Scientist: The target is an F5/8 type C domain-containing protein from Burkholderiales: MPPQPENTMINKFAIASALTAAATLSHAGVIVSAQSVSILVGAPGVGDIVSTYDTYGLLDDYVSGETDFDTYMASNPLHVADFDISDGGTTYYYEWFSEYGNPAATVSYDLGSVQQTLGMALWNEDANGIGKLNVLGSVDGTTWTTLASNITPTNHAFNTDYGADVLSWGTTSARYIKLEMSACPAGGSWIGCSIGEVAFNVSPVPEPSSLAMTGLGLGLMGWVAASRRRKQA

The starting minibinder is: DLAPLTPAEAERLAERLRPLLEELGATETRVVIDAETNMVLARFESPAGNPYFLPFKDNDEEGAVRTVREALQ

Backbone model:
Amino acid sequence: MPPQPENTMINKFAIASALTAAATLSHAGVIVSAQSVSILVGAPGVGDIVSTYDTYGLLDDYVSGETDFDTYMASNPLHVADFDISDGGTTYYYEWFSEYGNPAATVSYDLGSVQQTLGMALWNEDANGIGKLNVLGSVDGTTWTTLASNITPTNHAFNTDYGADVLSWGTTSARYIKLEMSACPAGGSWIGCSIGEVAFNVSPVPEPSSLAMTGLGLGLMGWVAASRRRKQA
Amino acid sequence: DLAPLTPAEAERLAERLRPLLEELGATETRVVIDAETNMVLARFESPAGNPYFLPFKDNDEEGAVRTVREALQ
Repeated sequence: MPPQPENTMINKFAIASALTAAATLSHAGVIVSAQSVSILVGAPGVGDIVSTYDTYGLLDDYVSGETDFDTYMASNPLHVADFDISDGGTTYYYEWFSEYGNPAATVSYDLGSVQQTLGMALWNEDANGIGKLNVLGSVDGTTWTTLASNITPTNHAFNTDYGADVLSWGTTSARYIKLEMSACPAGGSWIGCSIGEVAFNVSPVPEPSSLAMTGLGLGLMGWVAASRRRKQA
Repeated sequence: DLAPLTPAEAERLAERLRPLLEELGATETRVVIDAETNMVLARFESPAGNPYFLPFKDNDEEGAVRTVREALQ
């Protein structure tokens, strides 16, 4: 009797699992860094707000637009607990704090273009941080859709490198992601909001306008070629 | 009557606070001067394990010392 080929129950499940994985990978996201940030409500305090999105402070970096979001987050990536470091007489900041004395702030991260967003990671500053968070998205910076609401970010232990809170939402077009922060801090003594890092989960599917322009260009070239064949015939 | 710290006043306050925090039993201490604002930023943990991050932005050095002593009581 010939040996049973790879059609056992385990092999059938493995094939089905691979096809299912391929389907889920079509919706899998990559990490995207913001390109800039604006303070919409509140005022700056101390630190460097650019350090909240440029990977500075993460112990293990990712590559924007390339690193798989779920794989990176599964590694439990940590942000340093330190506020600052001095090197060669220059001080660099790992974190950002809003104005002392104001328990609320709103910041808006600009992704640079409209993206198909799936979620975000927030490294809530150790010991201080954000007490309550709403996350909203916009394609134009004026009309906002709620992506997550009434979130209580993790209050991390003081002076301990800390992990991220991962938020997920249904695929939503956005260029701007704003964080409405309140009840700050989550703990500790800095009466204000603070952030270690943010990163965004984005579908790698090309922008519809890019796909439309490519398809329109190919369609026009096809039409021209067909017109020339008829005249020659 | 209080004025924002000058760079020299911020250095003097930071130099005063560092040994005070050690004397009072604080751990994990770090005192930083913010270059943009001249605020003196004191980060420490009390002997009871309570975390602090406190800004000192004006030229009331004795007020800053009092605040640290009260935090570490």

Where do they meet?

Colleague: The binder's three strands face a site made mostly of target loops, with aromatic F83, F97, Y100, F158 and W190 alongside acidic D84 and D126. All structures and outcomes here are computed, not measured.

Scientist: The first candidate changes the binder's E to Y at position 45 and F to A at position 53. E45 touches target F158; F53 nestles against target F83, F97 and W190, its backbone hydrogen-bonding to S189. Does this enhance binding?

Colleague: No, predicted binding falls sharply, with no reliable pose. Alanine probably leaves that aromatic cluster unfilled, though either replacement could be responsible.

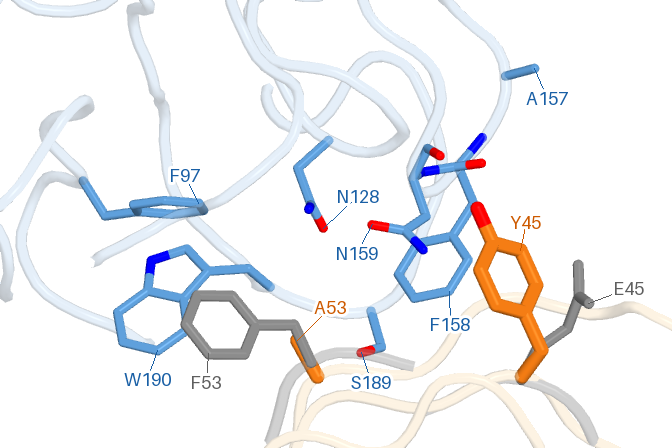
Binder positions 45 and 53, overlaid on the earlier pose near target F158 and W190, with old side chains gray, new ones orange and target residues blue. The close-ups each come from a single predicted structure, whose polar contacts are dashed; a bond that most other predictions lack is treated as absent in the text.

Scientist: Take I to K at position 33, which grazes target Y93, and F to I at position 53. Is that stronger than the incumbent, our best so far?

Colleague: No, it is predicted to be far weaker, with no clear placement. Hydrophobicity alone may not substitute for the ring.

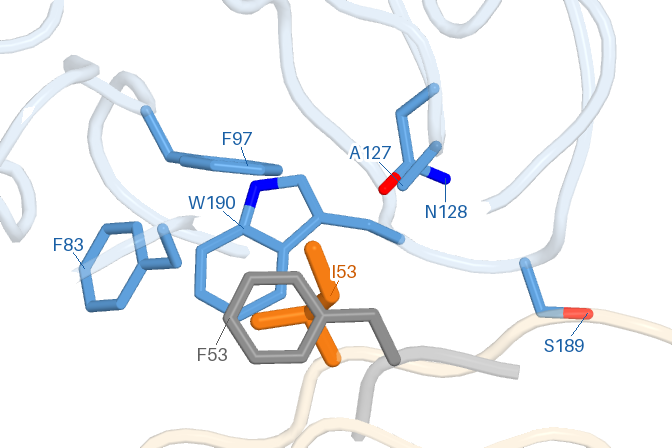
F to I at position 53, near target F83, F97 and W190.

Scientist: L41 contacts target V46, F83 and W190; F44 skims target F158. Would L to Y at position 41 and F to Q at position 44 compromise the hold?

Colleague: Likely yes, severely; no dependable pose emerges. Tyrosine may crowd leucine's nonpolar niche.

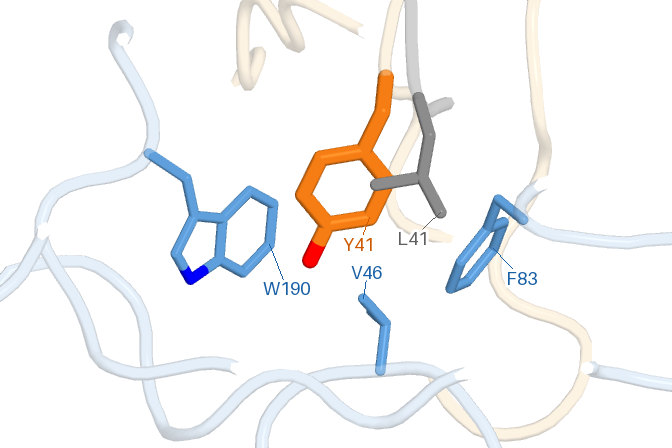
L to Y at position 41, overlaid on the earlier pose near target V46, F83 and W190.

Scientist: R30 forms a salt bridge with target D84. R43 forms one with target D126, hydrogen-bonds to A81's backbone and touches F158. Do R to S at position 30 and R to E at position 43 enhance binding?

Colleague: No, they reduce predicted binding. S30 makes no lasting contact and E43 keeps only target F158. Acidic partners presumably favor positive charges.

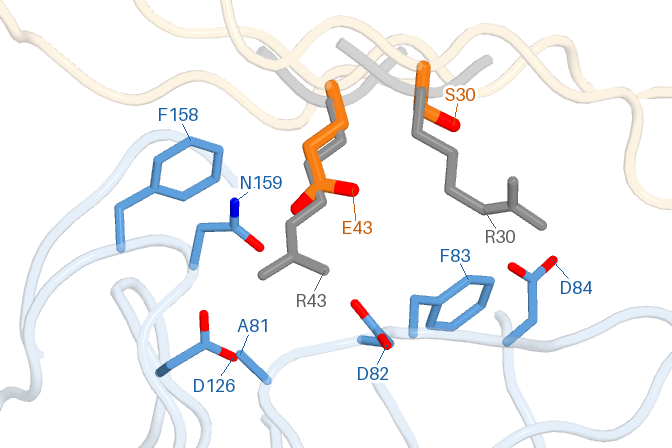
Replacements S30 and E43, near target D84, D126 and F158.

Scientist: D34 hydrogen-bonds to target Y93; L54 brushes target Y100 and S189. Do D to E at position 34 and L to F at position 54 make a stronger binder?

Colleague: No, a much weaker one in the prediction, without a settled pose. Either larger side chain might disturb the fit.

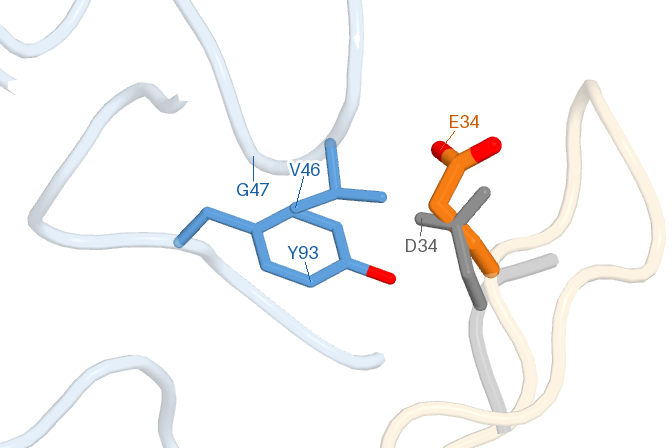
D to E at position 34, near target Y93.

Scientist: Would N to D at position 50, which lacks stable contacts, and F to L at position 53, in the aromatic cluster, compromise the hold?

Colleague: Yes, a large loss is expected, and the pose is uncertain. Leucine may lack the flat surface those rings need.

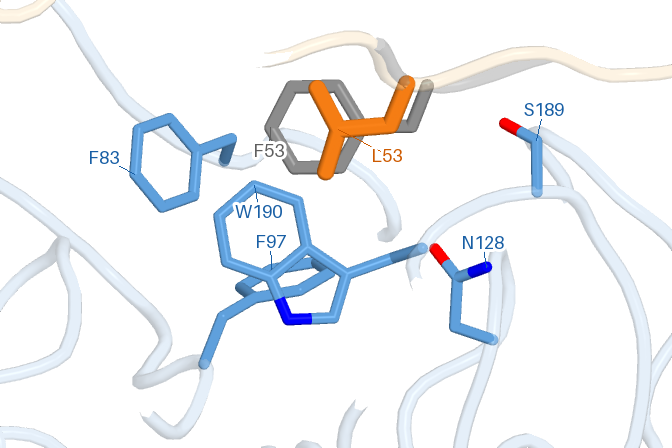
F to L at position 53, near target F83, F97 and W190.

Scientist: P51 rests against target A127 and F158. Does P to A at position 51, again with F to L at position 53, enhance binding?

Colleague: No, modelled binding drops steeply, leaving no convincing arrangement. The shared L53 is suspect, though never tested alone.

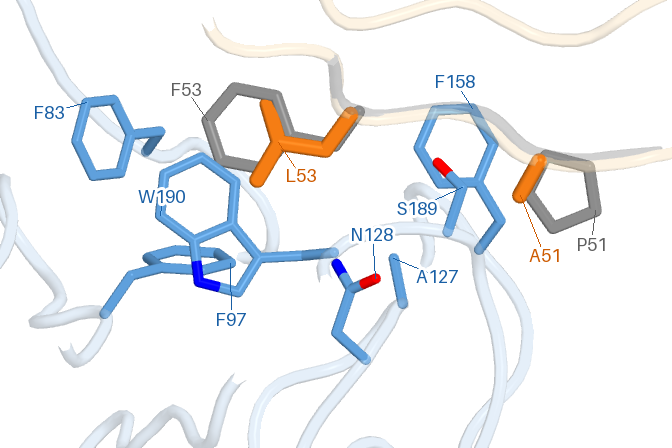
Replacements A51 and L53, near target A127, F158 and W190.

Scientist: F44 and L54 only brush the target. Is a candidate with F to Q at position 44 and L to S at position 54 stronger?

Colleague: No, far weaker by prediction, with no trustworthy pose. Such light contacts don't explain that; perhaps these residues support the binder's fold.

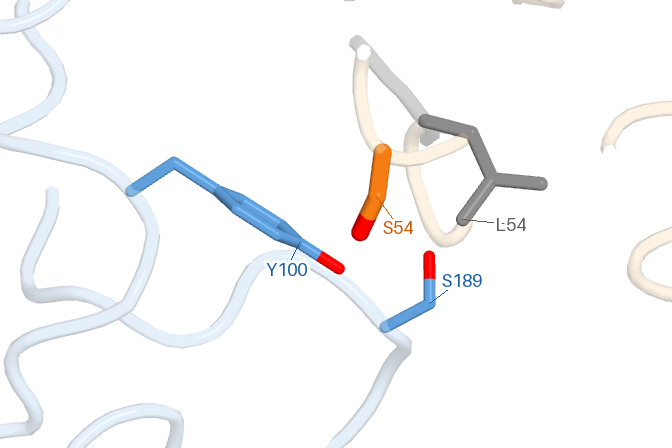
L to S at position 54, overlaid on the earlier pose near target Y100 and S189.

Scientist: Would D to F at position 34 and R to H at position 43, the partners of target Y93 and D126, compromise the hold?

Colleague: Yes, the predicted hold suffers badly and placement is unresolved. Phenylalanine's side chain cannot hydrogen-bond like aspartate, and histidine probably lacks the necessary reach and charge.

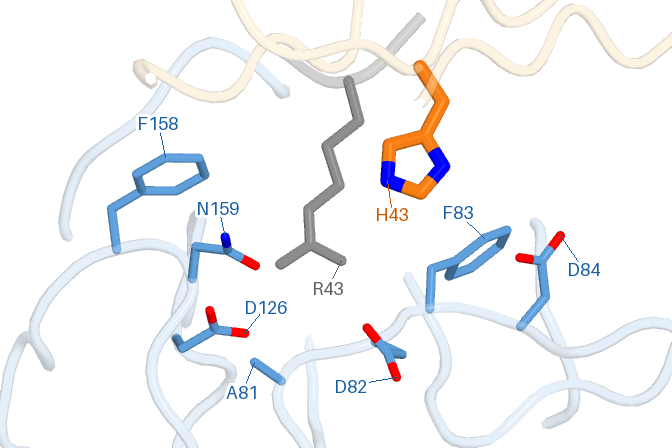
R to H at position 43, near target A81, D126 and F158.

Scientist: A3 has no regular target partner; E28 hydrogen-bonds to target N159. Do A to R at position 3 and E to P at position 28 enhance binding?

Colleague: Yes, predicted binding improves, making this the incumbent. R3 stays unengaged and P28 merely grazes target N159, so contacts don't explain it. Less negative charge might suit this acidic site.

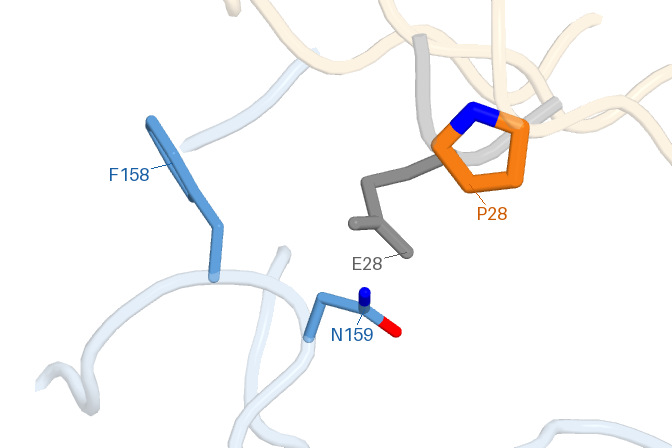
E to P at position 28, near target F158 and N159.

Scientist: In this incumbent, neither helical R18 nor strand residue E45 steadily touches the target. Do R to A at position 18 and E to M at position 45 make it stronger?

Colleague: Yes, stronger as modelled, and both carry forward. A18 remains unengaged, while M45 lies against target F158, whose ring plausibly prefers a nonpolar neighbor.

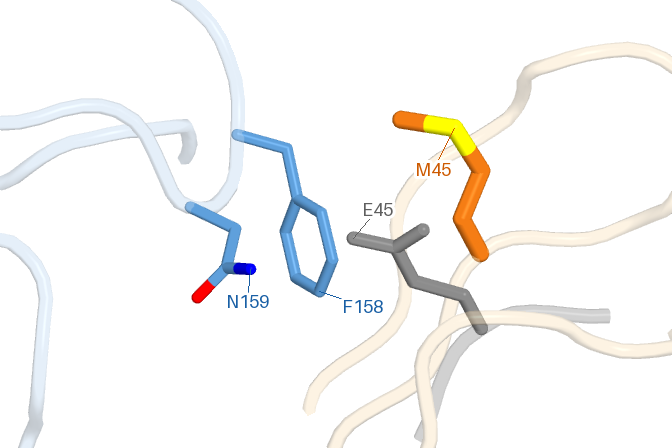
E to M at position 45, near target F158.

Scientist: Would D to L at position 34, bonded to target Y93, and P to D at position 51, against target A127 and F158, compromise the hold?

Colleague: Yes, the computed loss is large. L34 trades its hydrogen bond for packing against target V46 and Y93. D51 loses target A127 and F53 loses target V46, although R43 gains a salt bridge to target E125. Charge beside F158 may be costly.

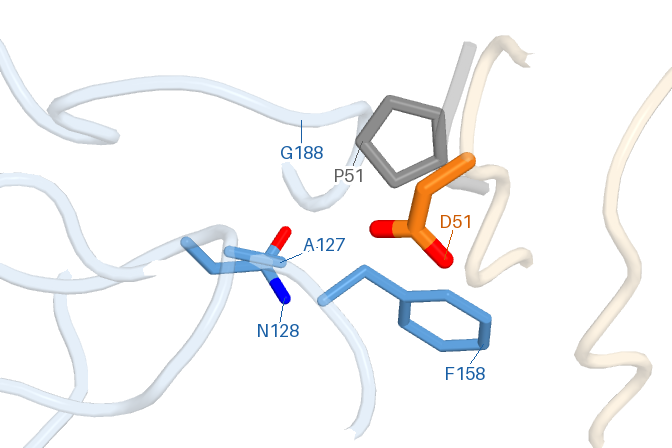
P to D at position 51, near target A127 and F158.

Scientist: P28 now leans on target F158, and R30 pairs with target D84. Do P to Q at position 28 and R to K at position 30 enhance binding?

Colleague: Yes, predicted binding improves, and both stay. Q28 keeps target F158 and hydrogen-bonds to N159; K30 keeps the salt bridge and also bonds to D84's backbone. Binder V32 meets D84 too, while F53 loses target V46. The added hydrogen bonds may explain the gain.

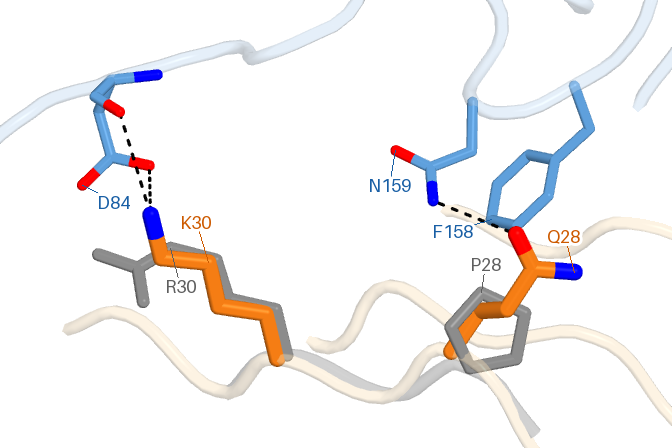
Replacements Q28 and K30, near target D84, F158 and N159.

Scientist: R43 now also hydrogen-bonds to target N159; P55 sits against target Y100 and W190. Do R to W at position 43 and P to N at position 55 beat the incumbent?

Colleague: No, predicted binding is far weaker, with no firm pose. Losing arginine's polar network or proline's packing could explain it.

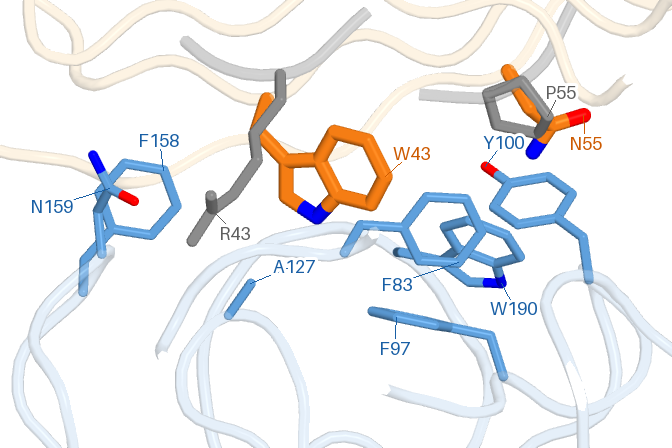
Replacements W43 and N55, near target Y100, F158 and W190.

Scientist: Would P to L at position 51 and P to Y at position 55, beside target F158 and W190 respectively, compromise the hold?

Colleague: Yes, greatly, according to the prediction, which finds no secure placement. Compact, rigid prolines may fit where bulkier residues cannot.

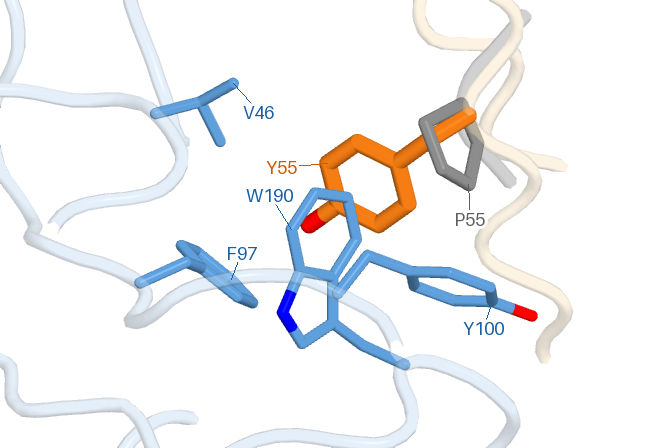
P to Y at position 55, overlaid on the earlier pose near target Y100 and W190.

Scientist: F53 and P55 both touch target W190. Do F to L at position 53 and P to V at position 55 enhance binding?

Colleague: No, expected binding falls heavily, and the pose is undetermined. Shape seems to matter beyond hydrophobicity.

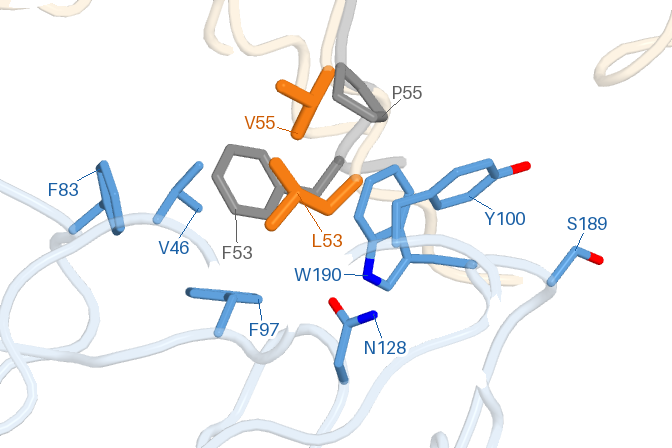
Replacements L53 and V55, near target F97, Y100 and W190.

Scientist: Which candidate is best overall?

Colleague: The one carrying R3, A18, Q28, K30 and M45, which has a confidently modelled interface and is predicted to bind far better than the start: DLRPLTPAEAERLAERLAPLLEELGATQTKVVIDAETNMVLARFMSPAGNPYFLPFKDNDEEGAVRTVREALQ

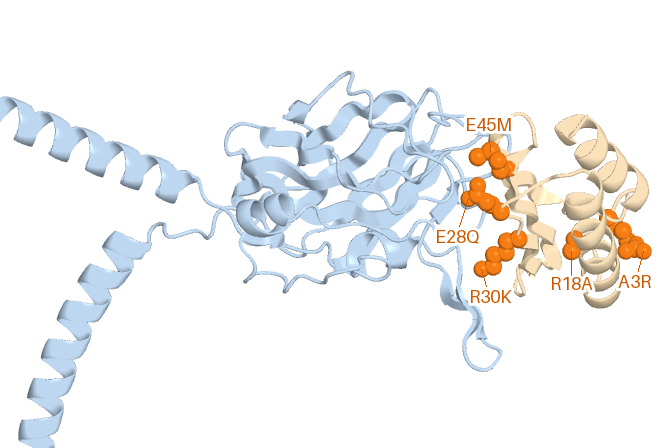
The final complex, target pale blue and binder pale orange, with side chains differing from the start as orange spheres.

Scientist: What does this target want from a binder?

Colleague: The predictions favor a closely fitted nonpolar center: binder F53 and L41 against target F83 and W190, flanked by prolines at 51 and 55, with M45 on target F158. Around it, they favor positive K30 and R43 facing target D84 and D126, and hydrogen bonds from Q28 and D34 to target N159 and Y93.

Replacements come in pairs, so individual effects remain inferences. Still, the predictions argue against removing the binder's ring at 53, exchanging those prolines, enlarging L41, disrupting the bonds of D34 or R43, or making F44 and L54 polar.